Engineer: The target is the endoribonuclease YbeY from Limosilactobacillus reuteri subsp. reuteri: MDLEIFDQTTAQLPNEQLEMVRDLLQYAAKELSLSENTEMSLTFVNNPEIKKLNAQYRNVDRATDVLSFAAEEAGDETPIIMDPEMAAEIPVNLGDLFISIDKVAEQAKFLGHSVDRELGFLAVHGFLHLNGYDHEEPADEEKMFKLQREILDGYGLTR

The starting nanobody is: QVQLVESGGGMVQPGGSLRLSCAASGFAFEYATLSWVRRAPGKGPEWVSTIAGFDDSTSYAESVEGRFTISRDNAKNTLYLQMNSLKPEDTALYYCAKIALYGSPDGFDYWGQGTQVTVSS

Structure prediction before any mutation:
Amino acid sequence: MDLEIFDQTTAQLPNEQLEMVRDLLQYAAKELSLSENTEMSLTFVNNPEIKKLNAQYRNVDRATDVLSFAAEEAGDETPIIMDPEMAAEIPVNLGDLFISIDKVAEQAKFLGHSVDRELGFLAVHGFLHLNGYDHEEPADEEKMFKLQREILDGYGLTR
Amino acid sequence: QVQLVESGGGMVQPGGSLRLSCAASGFAFEYATLSWVRRAPGKGPEWVSTIAGFDDSTSYAESVEGRFTISRDNAKNTLYLQMNSLKPEDTALYYCAKIALYGSPDGFDYWGQGTQVTVSS
């Protein structure tokens, strides 16, 4: 998976955390059997920036921990019917994630988790949203969270 | 639709114990982050305790740590708060809450109606 990570936070994340998130999302992509030419982005921000994004694009005037903008949800994508060989060459764009590192720190303390555990949890959760999982109904919520547990446990990020 | 119904409140003397229950429905209970929040007379909401989804990690406000225990029974979709060594300062309306985390679509916490706990000499 072609993963672009951007750090737009004031304090900047340690490289060790960025590499952990990269490795985790590559593991998650393999667990979902995504093609090697799949692409996405992840941008780390602070609460003020994610609040602006949430207000602008979701009409919710508050900070959130993660925002996902799936390319399939945009509806702007022109449906292209291509032969199998040509379709295999086109990158699959999942979309973009935004994570507030301020919310990661707050939630880690609130939940009794390590920062790395909470960061990884949010990253996988947003990744699953980009892959079309949601939690609007109880059955969908259970399916998504069960898969999220399987990925995190398989990677070894449990607490 | 999310429903949270608290019970088990009442009057108790200082040093006594109570166990609160919260019956939950309308969401994947095992994976939800759930909290107890209290509102004393004339005061704003005060966080009491949280149990995390997935691994049941717990956290407590400093004022209740060592006296209160949060737990849940996933088979019964029920959250508990065991309150021991109660003090007059613990007098409040106690709410069960489902905490919105991980980019929840509506972004709001859900609250029950509350159950009254009164600690008086």
């Amino acid at each position: 998976m072609d993963l672009e990570i951007f750090d737009q936070t004031t304090a900047q994340l340690p490289n060790e955390q960025l590499e952990m998130v990269r490795d985790l999302l590559q593991y998650a992509a393999k667990e979902l059997s995504l093609s090697e030419n799949t692409e996405m982005s992840l941008t780390f921000v602070n609460n003020p920036e994610i609040k602006k994004l949430n207000a602008q694009y979701r009409n919710v005037d508050r900070a959130t921990d993660v925002l996902s903008f799936a390319a399939e949800e945009a509806g702007d994508e022109t449906p292209i019917i291509m032969d199998p060989e040509m379709a295999a060459e086109i990158p699959v764009n999942l979309g973009d994630l935004f994570i507030s590192i301020d919310k990661v720190a707050e939630q880690a303390k609130f939940l009794g988790h390590s920062v790395d555990r909470e960061l990884g949890f949010l990253a996988v959760h947003g990744f699953l949203h980009l892959n079309g999982y949601d939690h609007e109904e109880p059955a969908d919520e259970e399916k998504m969270f069960k898969l999220q547990r399987e990925i995190l446990d398989g990677y070894g990020l449990t607490r | 639709q999310v429903q949270l119904v608290e019970s088990g409140g009442g009057m108790v003397q200082p040093g006594g114990s109570l166990r609160l229950s919260c019956a939950a429905s309308g969401f994947a209970f095992e994976y939800a982050t759930l909290s107890w929040v209290r509102r004393a007379p004339g005061k704003g909401p005060e966080w009491v305790s949280t149990i995390a989804g997935f691994d049941d990690s717990t956290s407590y406000a400093e004022s209740v740590e060592g006296r209160f225990t949060i737990s849940r029974d996933n088979a019964k979709n029920t959250l508990y708060l065991q309150m021991n060594s109660l003090k007059p300062e613990d007098t409040a309306l106690y709410y069960c809450a489902k905490i919105a985390l991980y980019g929840s679509p509506d972004g709001f916490d859900y609250w029950g109606q509350g159950t009254q706990v009164t600690v008086s000499s």

How does it sit?

Analyst: All structures and binding outcomes here come from computation, not measurement. Numbering is sequential along each chain, with no antibody scheme. The binder's CDR1 lies along the target helix spanning E141 to R149. CDR2 reaches target F121 and R117 and, with framework W47, covers target F110 and L111. CDR3 extends to target D65 and H125.

Engineer: What does F54M do? This CDR2 phenylalanine rests against target F121, F145 and R149.

Analyst: The candidate is expected to be a stronger binder and becomes the incumbent, the design to beat. Methionine keeps those contacts and adds target Q148, perhaps because a flexible chain follows the surface better. Elsewhere, binder K98 gains a salt bridge to target E141.

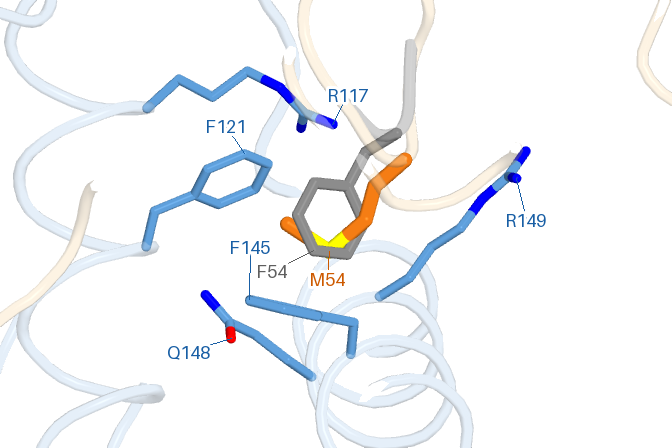
F54M, with the old side chain gray, the new one orange, and target R117, F121, F145, Q148 and R149 blue. These views use one predicted model apiece and draw its polar contacts as dashes; the discussion ignores those that don't recur across predictions.

Engineer: And M54L, replacing that methionine among target F121, F145, Q148 and R149?

Analyst: Predicted binding is about the same, so methionine stays. Leucine loses the packing and backbone hydrogen bond with target R149, while binder D55 picks up target F121, possibly compensating.

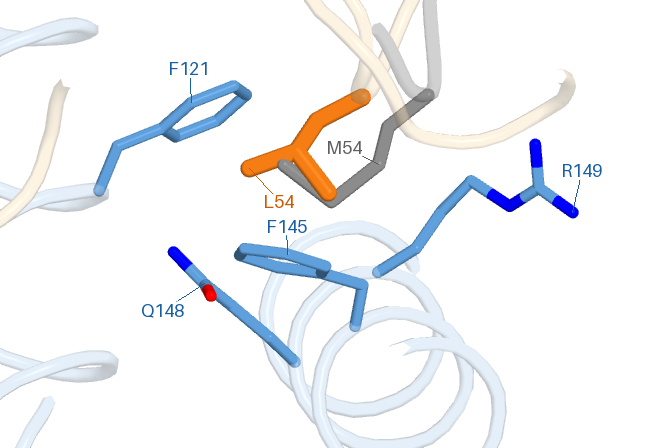
M54L beside target F121, F145, Q148 and R149.

Engineer: What about M54Y in the same patch?

Analyst: It is expected to be a comparable binder, and the incumbent stands. Tyrosine makes the original phenylalanine's contacts, and binder S57 leans on target R159. The patch seems to accept several bulky side chains.

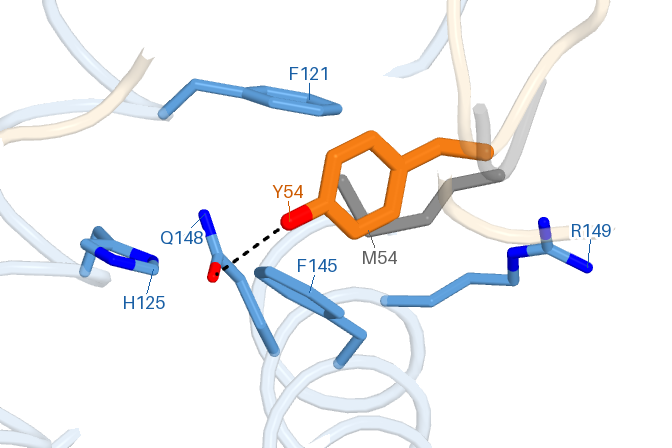
M54Y among target F121, H125, F145, Q148 and R149.

Engineer: S104D changes a CDR3 serine with no lasting target contact.

Analyst: Expected binding hardly moves, and serine stays. Aspartate touches target H135, apparently to little benefit.

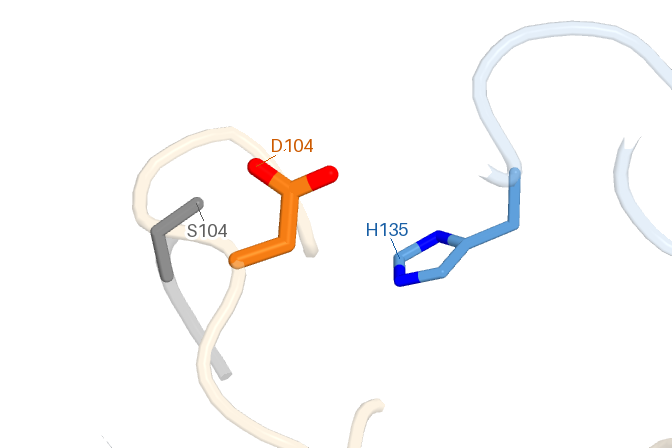
S104D near target H135.

Engineer: How about F27Y with T50S? Binder F27 grazes target P138 and E141, and binder T50 presses on target F110.

Analyst: This pair is expected to be a much weaker binder and is dropped. Both new residues keep the same partners, so the contacts don't explain the loss, and neither mutation can be singled out.

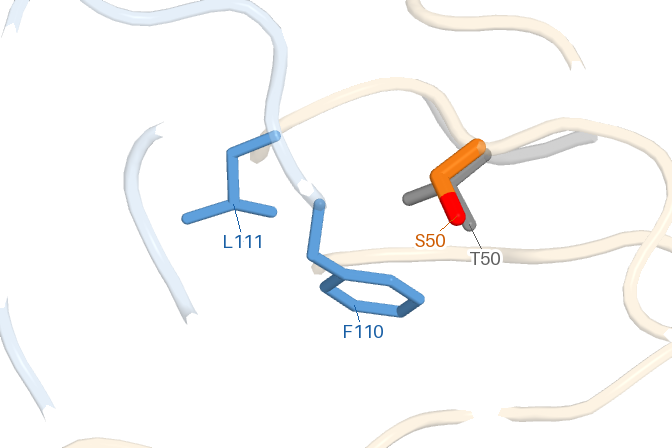
T50S beside target F110 and L111.

Engineer: Take Y31F with S104E. The CDR1 tyrosine lies against target E142, F145 and K146, while the serine has no stable partner.

Analyst: Together they are expected to make a stronger binder, and both carry forward. Binder F31 adds target R149 to its contacts. Binder E104 meets target H135 but sits near the like-charged target E141, which loses its bridge to binder K98. Extra packing may outweigh those costs, though the credit can't be divided.

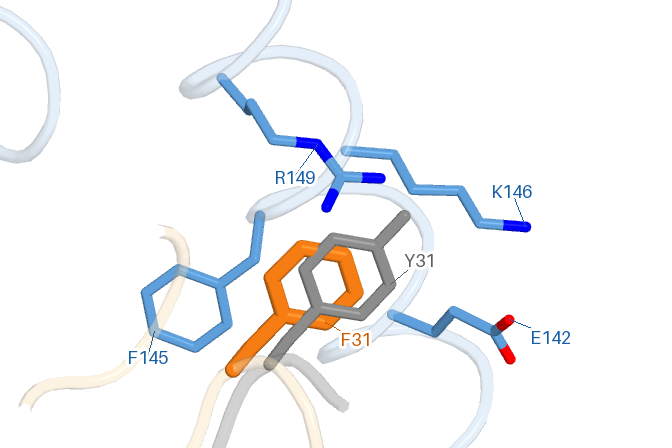
Y31F against target E142, F145, K146 and R149.

Engineer: What of S57N with P105I? In the incumbent, S57 touches target G112, and P105 has no regular partner.

Analyst: A weaker binder is expected, so neither is kept. Asparagine hydrogen-bonds to target R159 and the backbone of target L111 and G112, while isoleucine only brushes the target. However, binder D55 loses its salt bridge to target R117, and binder M54 loses target Q148. The new bonds may not repay those losses.

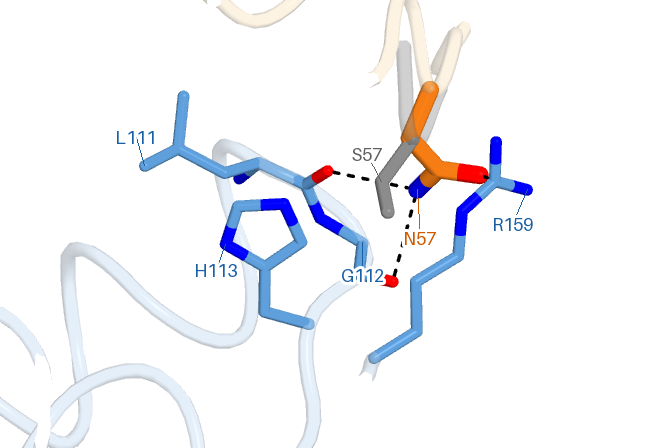
S57N with target L111, G112, H113 and R159.

Engineer: L101R replaces a CDR3 leucine nestled against target Q107 and L111.

Analyst: That candidate is expected to be a weaker binder and is set aside. Arginine keeps target L111 and forms a salt bridge with target E118, but gives up target Q107. Binder Y102 gains a hydrogen bond to target Q148, while binder E104 leaves target H135. Perhaps this loop cannot seat arginine without a cost.

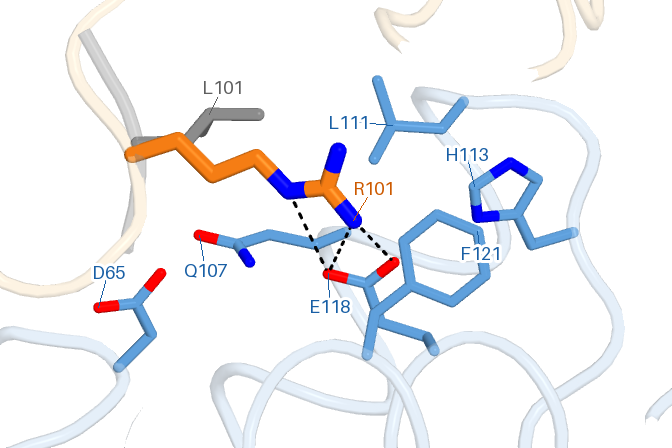
L101R amid target Q107, L111, H113 and E118.

Engineer: Suppose L101R comes with F108P. The leucine touches target Q107 and L111 as before, and binder F108 makes no consistent contact.

Analyst: The combination is expected to be a stronger binder and becomes the incumbent. The bridge to target E118 and the bond to target Q148 reappear, binder E104 keeps target H135, and binder S57 bonds to target R159. Proline has no lasting target contact, yet it makes the difference when arginine is present, possibly by shaping CDR3. Its effect alone is unknown.

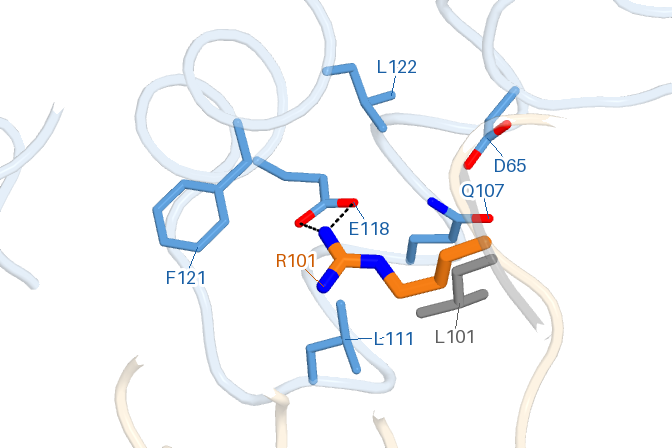
L101R in the paired candidate, with target Q107, L111, E118 and L122.

Engineer: What happens with R101N, given the arginine's contacts with target L111 and E118?

Analyst: Expect a much weaker binder; arginine stays. Asparagine instead hydrogen-bonds to target E141 and touches target F145, and binder Y102 loses its backbone bond to target D65. The short, neutral side chain probably cannot anchor the loop at target E118.

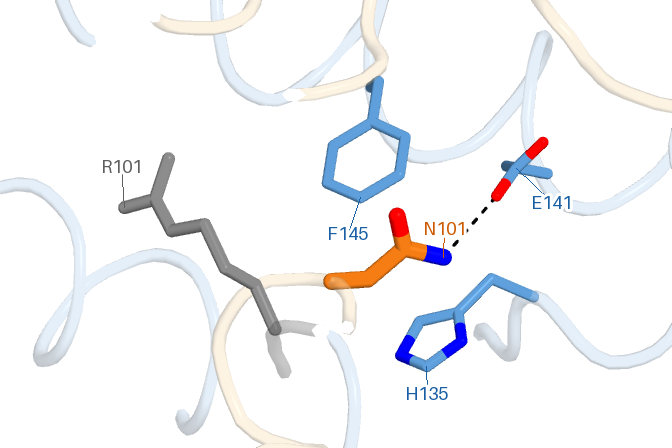
R101N near target H135, E141 and F145, with the old binder laid onto the new pose.

Engineer: E30N alters the CDR1 glutamate that pairs with target R149.

Analyst: It is expected to be a far weaker binder, so glutamate remains. Asparagine finds no stable partner, suggesting that the salt bridge matters greatly.

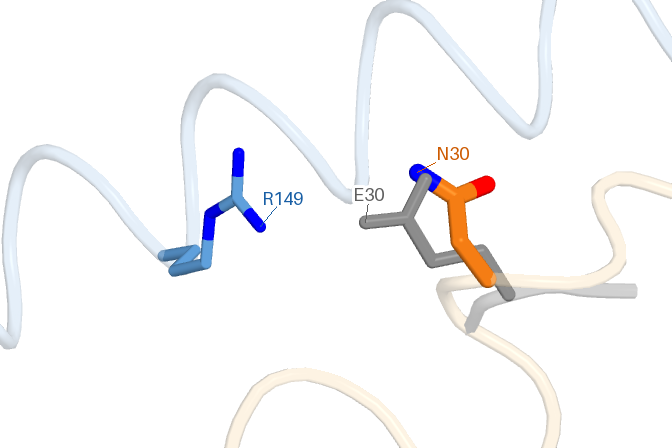
E30N near target R149.

Engineer: And A100Y, at a CDR3 alanine with no sustained target contact?

Analyst: The prediction is a weaker binder, and the mutation is discarded. Tyrosine gains no contact, so the interface offers no explanation; its bulk might disturb the loop.

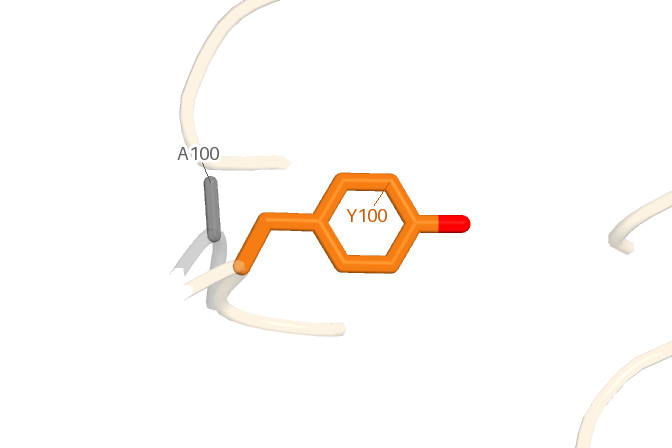
A100Y, with no target residue close enough to draw.

Engineer: Consider G26A with F31Y. The glycine skims target P138, and the phenylalanine lies on target E142, F145, K146 and R149.

Analyst: The incumbent holds, as this is expected to be a weaker binder. Alanine still skims target P138, tyrosine loses target E142, and binder S57 loses its bond to target R159. That fits a preference for phenylalanine at 31, but this position never changes alone.

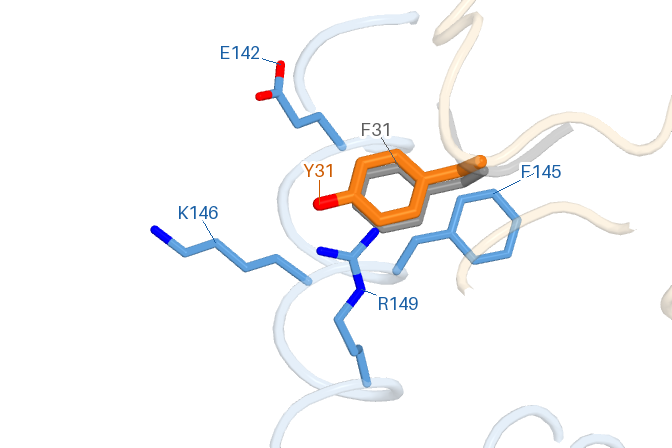
F31Y beside target E142, F145, K146 and R149.

Engineer: S59G removes a CDR2 side chain where the binder hydrogen-bonds to the backbone of target F110.

Analyst: Glycine is expected to give a weaker binder, so serine is retained. Only glancing contacts remain there, and binder D55 stops packing against target R117. The missing hydroxyl and a looser backbone could both contribute.

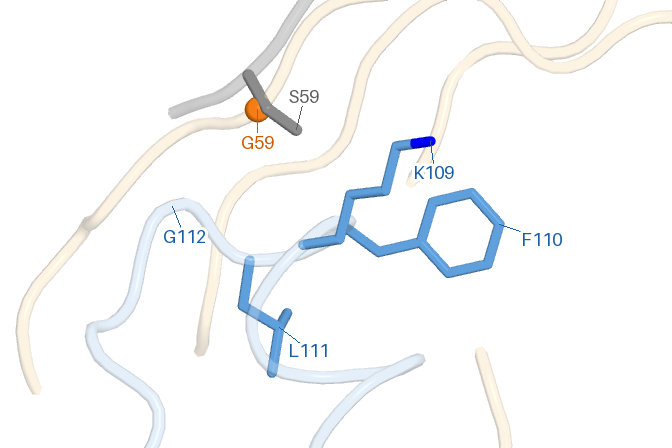
S59G next to target K109, F110, L111 and G112.

Engineer: What about A100P, at the alanine that lacks a firm target partner?

Analyst: This candidate is expected to be a stronger binder and takes over. Proline doesn't engage the target either. Binder A28 loses its contacts with target E141, but binder E104 no longer sits near that negative charge. Proline may hold CDR3 in a shape that eases the repulsion.

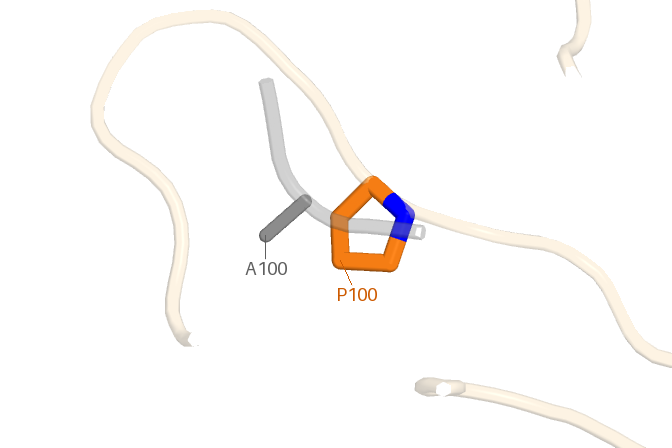
A100P, with no target residue near enough to show.

Engineer: Which design is best overall?

Analyst: The one carrying Y31F, F54M, A100P, L101R, S104E and F108P: QVQLVESGGGMVQPGGSLRLSCAASGFAFEFATLSWVRRAPGKGPEWVSTIAGMDDSTSYAESVEGRFTISRDNAKNTLYLQMNSLKPEDTALYYCAKIPRYGEPDGPDYWGQGTQVTVSS

It is expected to be a much stronger binder than the starting design, and its interface is predicted with confidence.

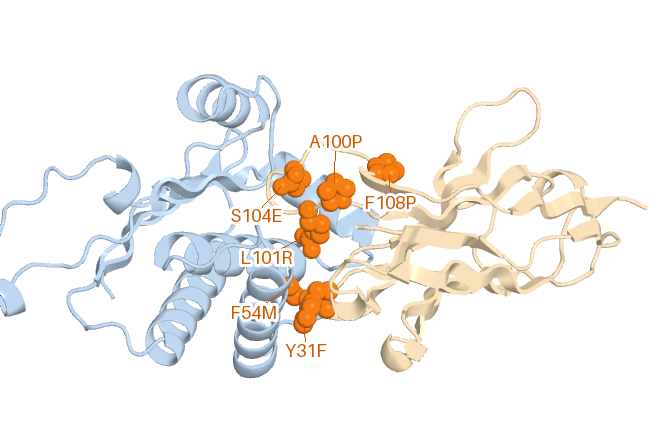
The final complex, with the target pale blue, the binder pale orange and the changed side chains as orange spheres.

Engineer: So what does this target want from a binder?

Analyst: The predictions favor matched charges around a hydrophobic center: binder E30 facing target R149, binder D55 facing target R117, and binder R101, when accompanied by P108, facing target E118. Around target F145 they favor an aromatic ring at binder 31, probably phenylalanine, and a bulky side chain at 54, where methionine, leucine and tyrosine are comparable. Binder Y102 covers target L122 and H125. Binder W47, T50 and I99 surround target F110, whose backbone bonds to binder S59.

Within CDR3, they favor prolines at 100 and 108, probably for loop shape. They disfavor asparagine at 30 or 101, glycine at 59, tyrosine at 100, and the pairs F27Y with T50S, S57N with P105I, and G26A with F31Y.